Q: The target is a phage head-tail adapter protein from Bacillales, possibly a single domain of it: MNEEFPHHVEFQIVGKVPDGGGGYKEDWVTVLDFNGFLDTPNSQELFQAQQLNYTLDRNLFYPYRTDVKEQMRCLFRYDSTVETYELVSKPQDQGGQRETMKLMLKLVPNG

The starting binder is a nanobody: QVQLQESGGGLEQAGDSLRLSCAASGLTSRVYAMGWFRQAPGKEREFVAYIPVNTGRAYYTNSVKGRFTISRDNAKNTVYLQMNSLKPEDTAVYYCAREAEILASVDAEDYTYWGQGTQVTVSS

Structure prediction before any mutation:
Amino acid sequence: MNEEFPHHVEFQIVGKVPDGGGGYKEDWVTVLDFNGFLDTPNSQELFQAQQLNYTLDRNLFYPYRTDVKEQMRCLFRYDSTVETYELVSKPQDQGGQRETMKLMLKLVPNG
Amino acid sequence: QVQLQESGGGLEQAGDSLRLSCAASGLTSRVYAMGWFRQAPGKEREFVAYIPVNTGRAYYTNSVKGRFTISRDNAKNTVYLQMNSLKPEDTAVYYCAREAEILASVDAEDYTYWGQGTQVTVSS
Repeated sequence: MNEEFPHHVEFQIVGKVPDGGGGYKEDWVTVLDFNGFLDTPNSQELFQAQQLNYTLDRNLFYPYRTDVKEQMRCLFRYDSTVETYELVSKPQDQGGQRETMKLMLKLVPNG
Repeated sequence: QVQLQESGGGLEQAGDSLRLSCAASGLTSRVYAMGWFRQAPGKEREFVAYIPVNTGRAYYTNSVKGRFTISRDNAKNTVYLQMNSLKPEDTAVYYCAREAEILASVDAEDYTYWGQGTQVTVSS
């Protein structure tokens, strides 16, 4: 049971995929999918984001890994809903312990 | 330095199956992209399939989708191309390629490391 990381997320980069007509098109390509914990920033984080003039909508926590990159976007799918997020900054290794990553996300309005 | 070795090529009849292997050795990164390409005589090398990151999904060119699949054996650092329902137009030298970072590309020039190739011949 994965109670610590209950949310399934996908990460995408821009790349080429088959277009269905024998050629290729540029599109968002899912490169990773795994479980994390999608959480709400606390009041202090929201205040700091406001002071530094950036948007912070969610924090994603996930087991240590190094393959999530800033140019990706993050998708969260549940039921028939898809939420799309941009990465605000590089993923952070919490405490440098190589245990849990923290990733700040900004929601992209209605895909 | 990454070294790649393809194997498993051979002569088959149309409708048969064949599995290619791509074993990697040397200094390997934990995060890598991988591609399969093929080149028929007198033609340019063409894209067959790629995995943008070794922990993720595979993508295929339309002419092989549904017939070819990639699988992996992490313990052996080996990637396979399962080729079912072979056709004469699949006749080519098949190459595996790797990049030491995430890459979603159908262009051979974007891949740094290459194997020597393995011949697949499919007769009518």

Where do they meet?

A: The binder's CDR2 and CDR3 loops lie against target strands carrying Lys16, Val17, Tyr24 and Val29 to Asp33, beside a target loop bearing Asp67. Numbering runs sequentially along each chain, without an antibody scheme. All structures and binding changes here are computed predictions, not measurements.

Q: What do the binder mutations Tyr59Asn and Val106Leu do?

A: They bring a large predicted loss, with no reliable pose. Tyr59 originally covers target Val17 and Val29 and hydrogen-bonds to the target's Thr30 backbone, while Val106 rests on target Lys16 and Tyr24. Asparagine may offer too little nonpolar surface, or leucine may fit poorly.

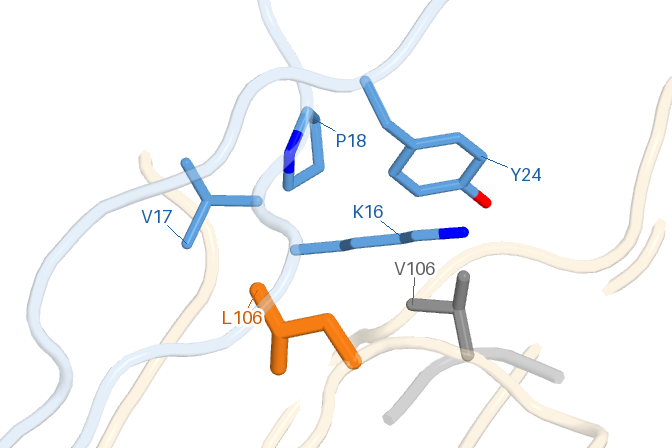
Val106Leu near target Lys16, Val17, Pro18 and Tyr24, with the old side chain gray, the new orange and the target blue. In every panel, a dashed line is a polar contact in that particular model; only those that persist from model to model count as bonds in the text.

Q: And Tyr50Lys, Tyr59Thr and Asp107Gln?

A: The predicted loss is large, and the placement uncertain. Tyr50's hydrogen bond to the backbone of target Lys16 and Asp107's salt bridge to its side chain are both at stake, along with Tyr59's packing.

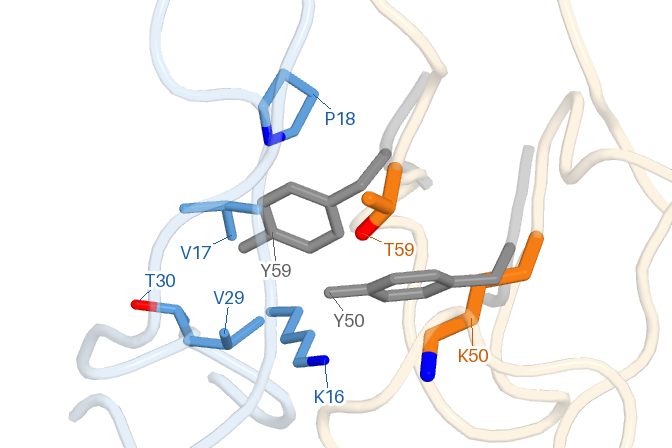
Tyr59Thr and Tyr50Lys, laid onto the earlier pose, near target Lys16, Val17 and Val29.

Q: How about Thr55Ser, Tyr59Ile and Leu103Thr?

A: This mutant shows a predicted loss. The binder shifts, and position 55 trades its hydrogen bond with target Asp67 for bonds with target Asp33. Ile59 packs on target Pro18 and Val29 but has no hydroxyl to offer the backbone. Position 103 stays peripheral.

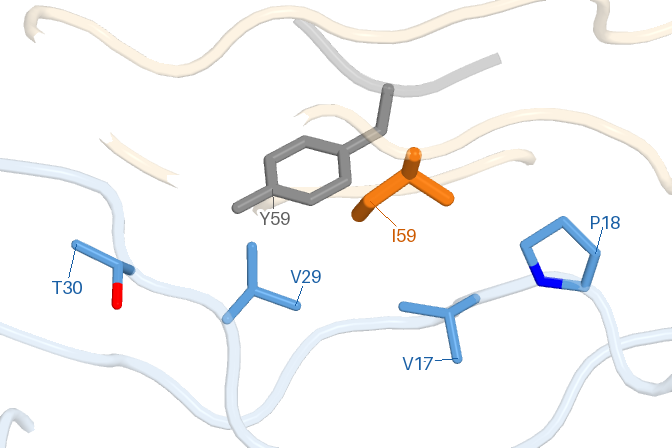
Tyr59Ile near target Val17, Pro18, Val29 and Thr30.

Q: Val53Ala, Gly56Ser and Leu103Val?

A: A loss is predicted. Val53 packs against target Val31 and Leu32, whereas the shorter alanine only grazes the former. The other two hardly engage, and the shifted pose breaks binder Arg57's salt bridge with target Asp33.

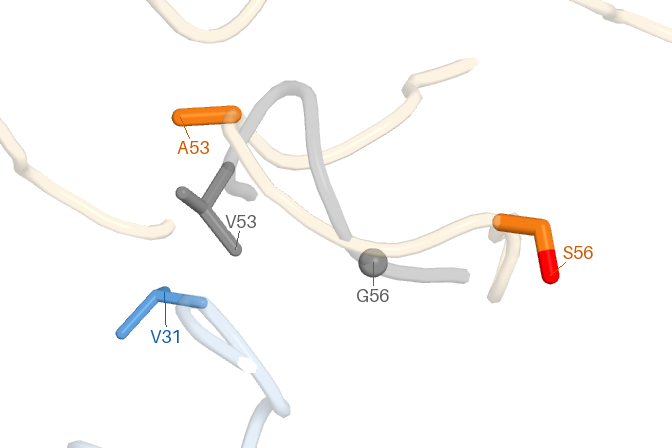
Val53Ala and Gly56Ser near target Val31, with the old binder laid onto the new pose.

Q: What about Tyr50Glu, Val106Pro and Asp107Pro?

A: Predicted binding falls sharply, and no dependable pose emerges. All three original residues contact target Lys16, and consecutive prolines may also distort CDR3.

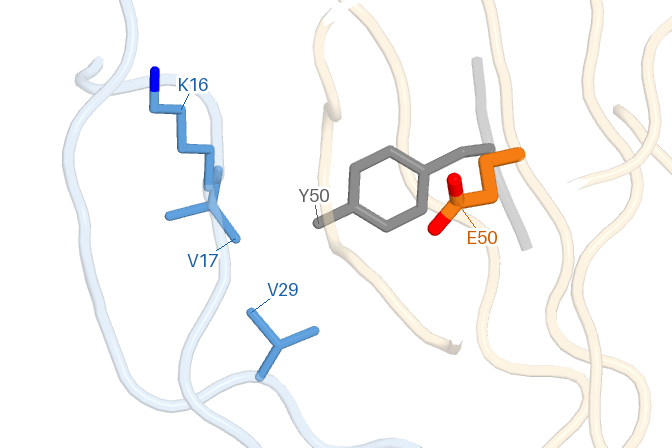
Tyr50Glu, laid onto the earlier pose, near target Lys16, Val17 and Val29.

Q: Gly56Ala, Ile102Asn and Leu103Trp?

A: They give a large predicted loss and no trustworthy placement. The original residues only brush the target, so lost contacts explain little. Perhaps tryptophan crowds the interface, or asparagine suits the area around target Ile13 and Met72 poorly.

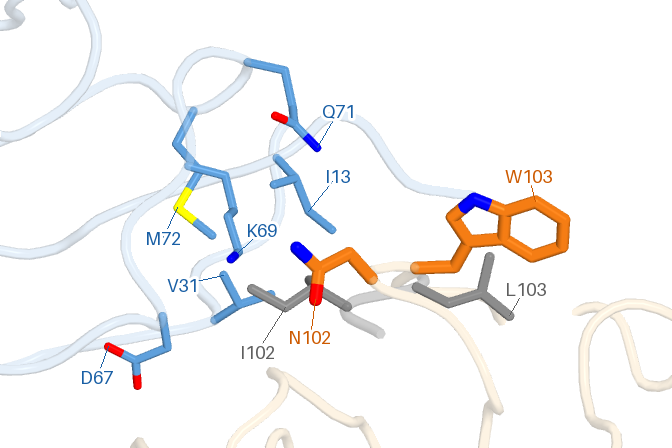
Ile102Asn and Leu103Trp near target Ile13, Val31 and Met72.

Q: And Tyr50Asp, Ala104Pro and Asp107Arg?

A: The result is a large predicted loss, with the pose unresolved. Ala104 shares a backbone hydrogen bond with target Lys16, which proline, lacking an amide hydrogen, could disrupt. Arg107 would put a positive charge beside that lysine, and Tyr50's hydroxyl is gone.

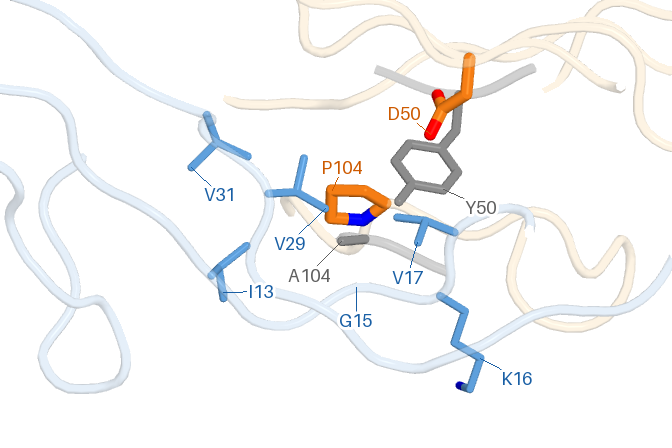
Ala104Pro and Tyr50Asp near target Ile13, Lys16 and Val29.

Q: What happens with Tyr50His and Tyr59Leu?

A: There is a predicted loss. His50 no longer reaches the backbone of target Lys16, and Leu59 keeps target Val17 but gives up Val29 and Thr30 as the binder shifts. The tyrosines' length and hydroxyls probably help here.

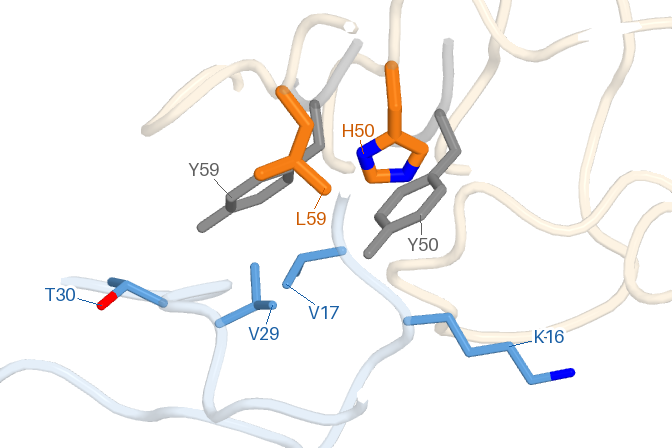
Tyr59Leu and Tyr50His near target Lys16, Val17, Val29 and Thr30.

Q: Pro52Ser and Thr55Ser?

A: These also score as a predicted loss. Proline's packing on target Val31 and threonine's hydrogen bond to target Asp67 give way to glancing contacts in a shifted pose. Two serines may leave CDR2 too little nonpolar surface.

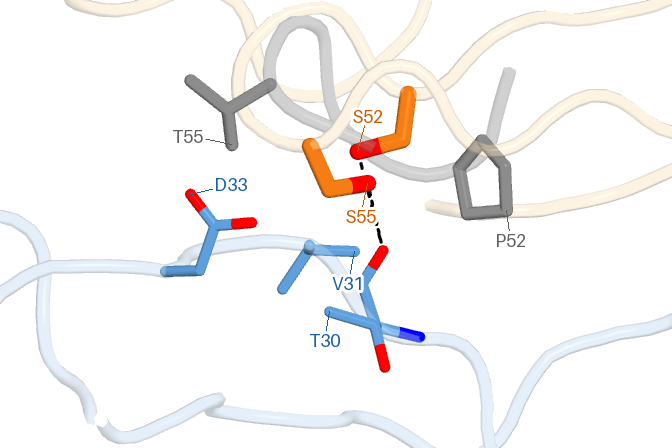
Thr55Ser and Pro52Ser near target Thr30, Val31 and Asp33, with the old binder laid onto the new pose.

Q: Next, Ile102Leu, Leu103Thr and Ala104Val?

A: They yield a predicted gain, making this the best design so far and the base for further mutations. Where isoleucine only skims the surface, Leu102 settles against target Ile13, Lys69, Gln71 and Met72. Positions 103 and 104 change little in their contacts, while a shift brings binder Arg30 and Tyr32 onto target Asp67. The closer packing at 102 plausibly helps, though no mutation is isolated.

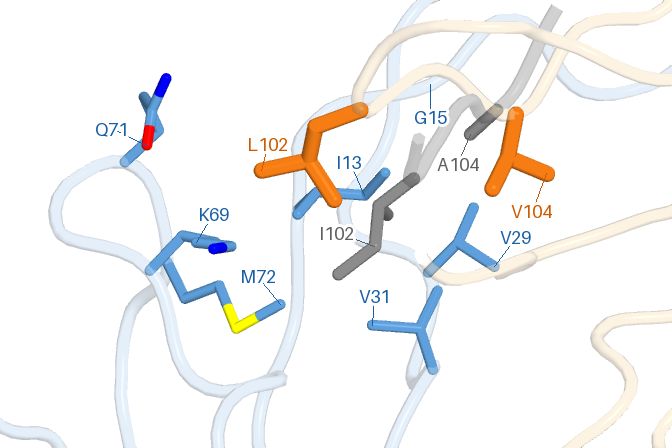
Ala104Val and Ile102Leu near target Ile13, Val29, Lys69 and Met72.

Q: Arg30Gly, Tyr59Arg and Asp110Tyr?

A: Predicted binding is essentially unchanged, so they are not kept. Position 30 leaves target Asp67, and position 110 loses a salt bridge with target Lys16. Arg59 drops target Val29 but retains Val17 and Pro18, probably through its long aliphatic stem. New packing by binder Val31 and Arg57 may compensate.

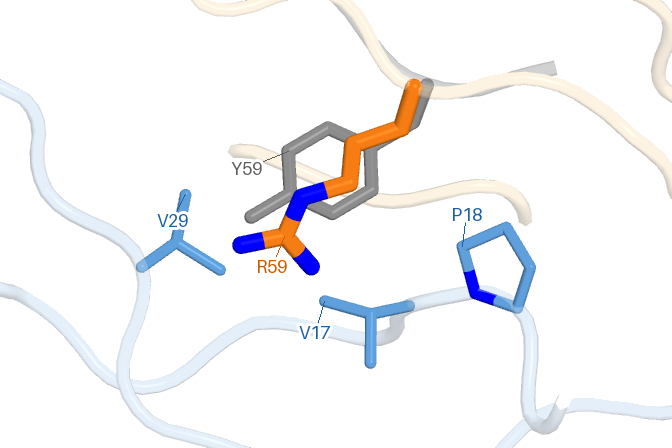
Tyr59Arg near target Val17, Pro18 and Val29.

Q: How do Tyr32His and Asp107Gly fare?

A: The pair causes a large predicted loss. Tyr32 packs on target Val31, Asp67 and Met72 and bonds to that aspartate's backbone, while Asp107 pairs with target Lys16. Neither replacement holds a lasting contact, so two separate parts of the site lose a partner.

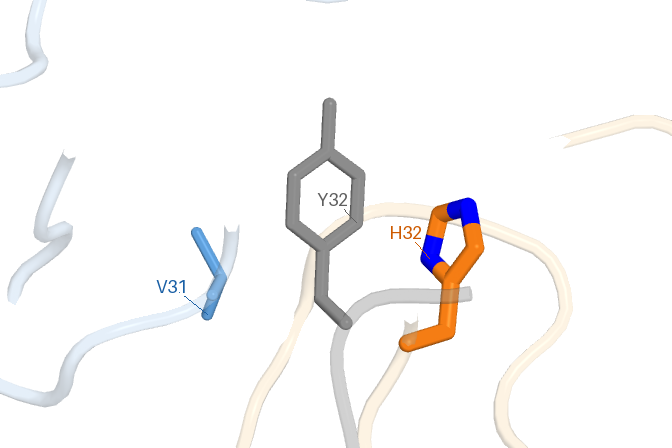
Tyr32His near target Val31, with the old binder laid onto the new pose.

Q: Pro52Leu and Asn54Asp?

A: A gain is predicted, and both carry forward in the best design so far. Leu52 packs on target Val29, which proline only grazes in the preceding design. Asp54 keeps asparagine's contact with target Leu32, adding a hydrogen bond to the target's Asp33 backbone and a salt bridge with its Arg65. Better filling and charge pairing could both contribute.

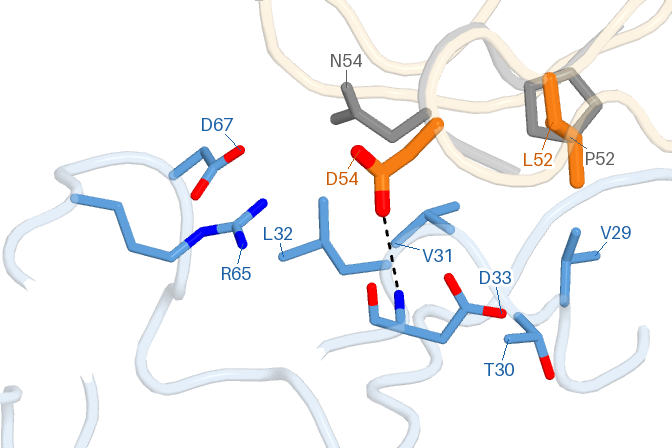
Asn54Asp and Pro52Leu near target Val29, Leu32, Asp33 and Arg65.

Q: What of Tyr32Met, Leu52Val and Asp107Tyr?

A: They amount to a predicted loss. Met32 gives up tyrosine's packing and its bond to the target's Asp67 backbone, and Val52 moves from target Val29 to Val31. Tyr107 trades the salt bridge for packing on target Lys16 and Tyr24. Binder Tyr50's hydrogen bond also disappears.

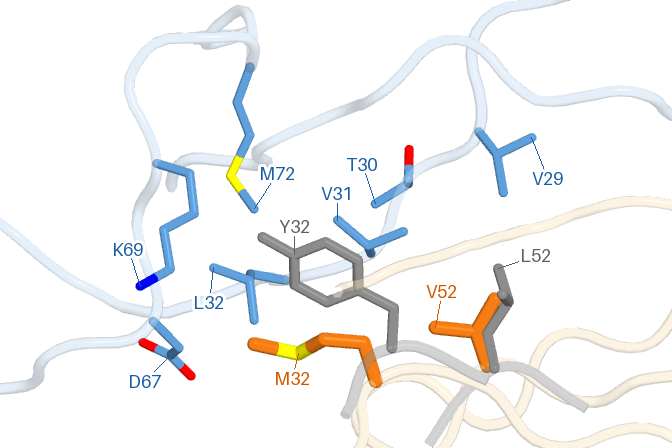
Tyr32Met and Leu52Val near target Val29, Val31, Asp67 and Met72.

Q: And Tyr50Arg, Leu52Gln and Leu102Ile?

A: Here the predicted loss is large. Arg50 loses the bond to target Lys16 and may be repelled by its charge, while polar Gln52 leaves target Val29. Ile102 exchanges target Lys69 for Val31, Leu32, Asp67 and Met72, but that wider packing does not rescue the mutant.

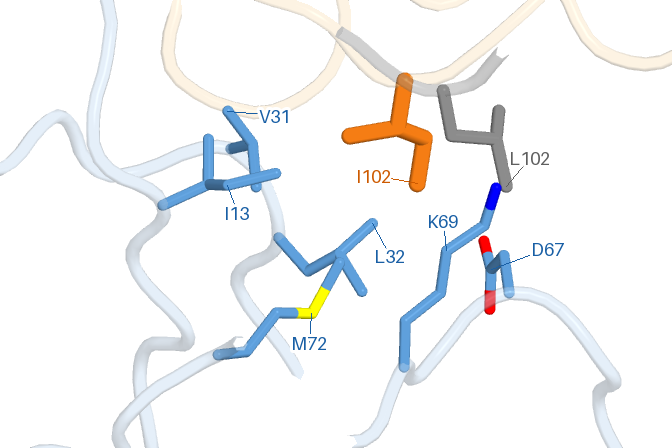
Leu102Ile near target Val31, Leu32, Asp67, Lys69 and Met72.

Q: Asp54Leu and Asp107Ser?

A: The prediction is a loss. Leucine cannot reproduce Asp54's polar bonds with target Asp33 and Arg65, and serine replaces the salt bridge to target Lys16 with only faint contact.

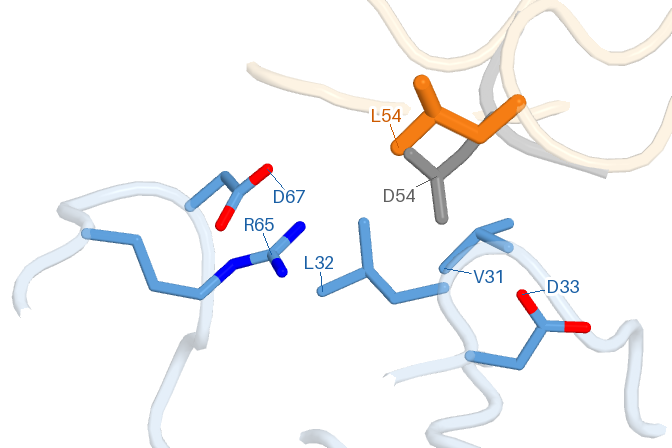
Asp54Leu near target Leu32, Asp33 and Arg65.

Q: Arg30Ser, Val104Ala and Asp107Val?

A: Together they make a predicted gain and become the best design so far. Val107 packs on target Lys16 and Tyr24, suggesting that nonpolar contact can stand in for the salt bridge. Ser30 gives up a salt bridge with target Asp67 but removes a positive charge near target Arg65. The restored Ala104 lets go of target Val29 and keeps its backbone bond.

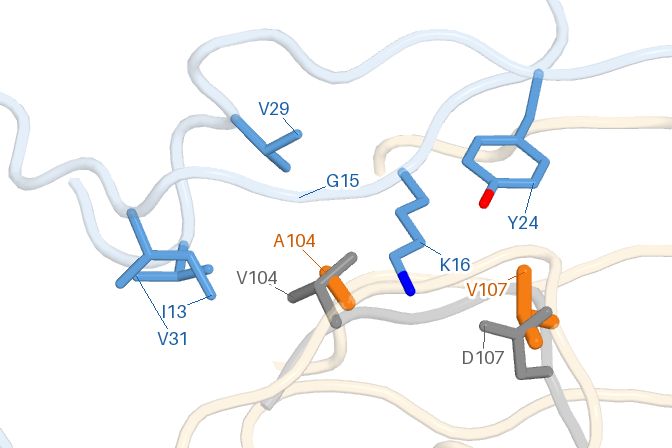
Val104Ala and Asp107Val near target Lys16, Tyr24 and Val29.

Q: What about Glu99Ser and Leu102Tyr?

A: This mutant earns a predicted gain and takes over as the best design so far. Tyr102 keeps leucine's packing on target Lys69 and Met72, leaves Ile13 and Gln71, and adds packing and a backbone hydrogen bond at target Asp67. That is the likelier cause, although position 99, which has no stable contact before or after, could act indirectly.

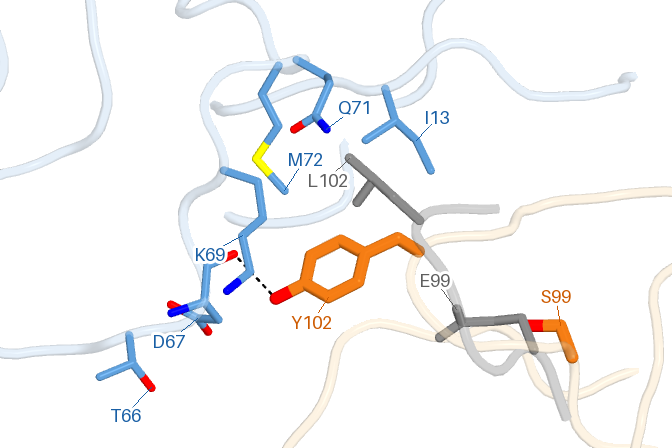
Leu102Tyr and Glu99Ser near target Asp67, Lys69 and Met72.

Q: Val31Arg and Tyr102Gln?

A: A large loss is predicted. The binder's Val31 packs on the target's Val31 and Leu32, whereas arginine lies against target Asp67, near the like charge of Lys69. Gln102 gives up the tyrosine's packing and hydrogen bond.

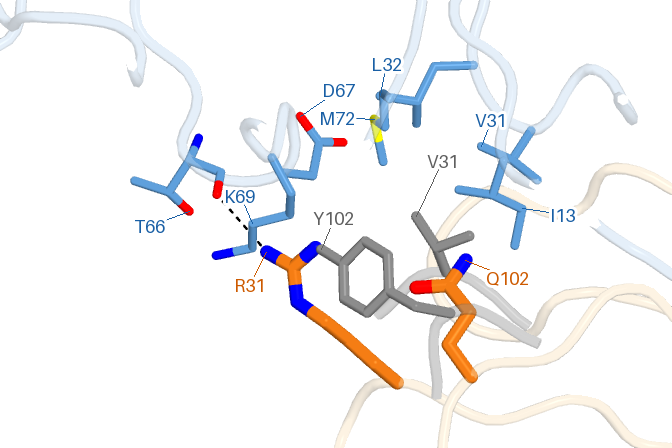
Tyr102Gln and Val31Arg near target Val31, Leu32, Asp67 and Lys69.

Q: Which design is best overall?

A: The one reached with Glu99Ser and Leu102Tyr, a large predicted gain over the start with a confidently modelled interface. It carries Arg30Ser, Pro52Leu, Asn54Asp, Glu99Ser, Ile102Tyr, Leu103Thr and Asp107Val: QVQLQESGGGLEQAGDSLRLSCAASGLTSSVYAMGWFRQAPGKEREFVAYILVDTGRAYYTNSVKGRFTISRDNAKNTVYLQMNSLKPEDTAVYYCARSAEYTASVVAEDYTYWGQGTQVTVSS

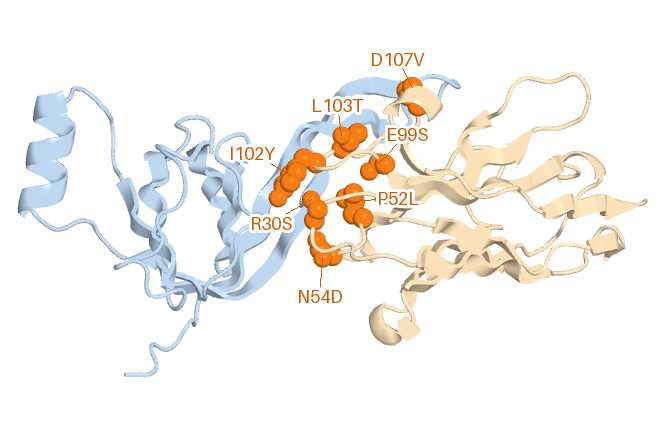
The final complex, with the target pale blue, the binder pale orange and side chains that differ from the start as orange spheres.

Q: So what does this target want from a binder?

A: The predictions favor surrounding target Lys16, with backbone hydrogen bonds from binder Tyr50, Ala104 and Val106, packing from Val107 and a salt bridge from Asp110. On the target's nonpolar strand residues, they favor Leu52 and Val31 from the binder, plus a long side chain at 59, tyrosine or possibly arginine. Binder Thr55 bonds to the target's Thr30 backbone, and Arg57 pairs with target Glu10. At 102, tyrosine suits the target's Asp67 loop by offering both a ring and a hydroxyl. Binder Asp54 is also favored, though it ends up near target Asp67's like charge and without its salt bridge.

Predicted losses accompany replacing Tyr50 or Tyr32, shortening 59, introducing prolines into CDR3, and putting serine or glutamine at 52 or asparagine or glutamine at 102. Because the mutations come in groups, these preferences remain inferences.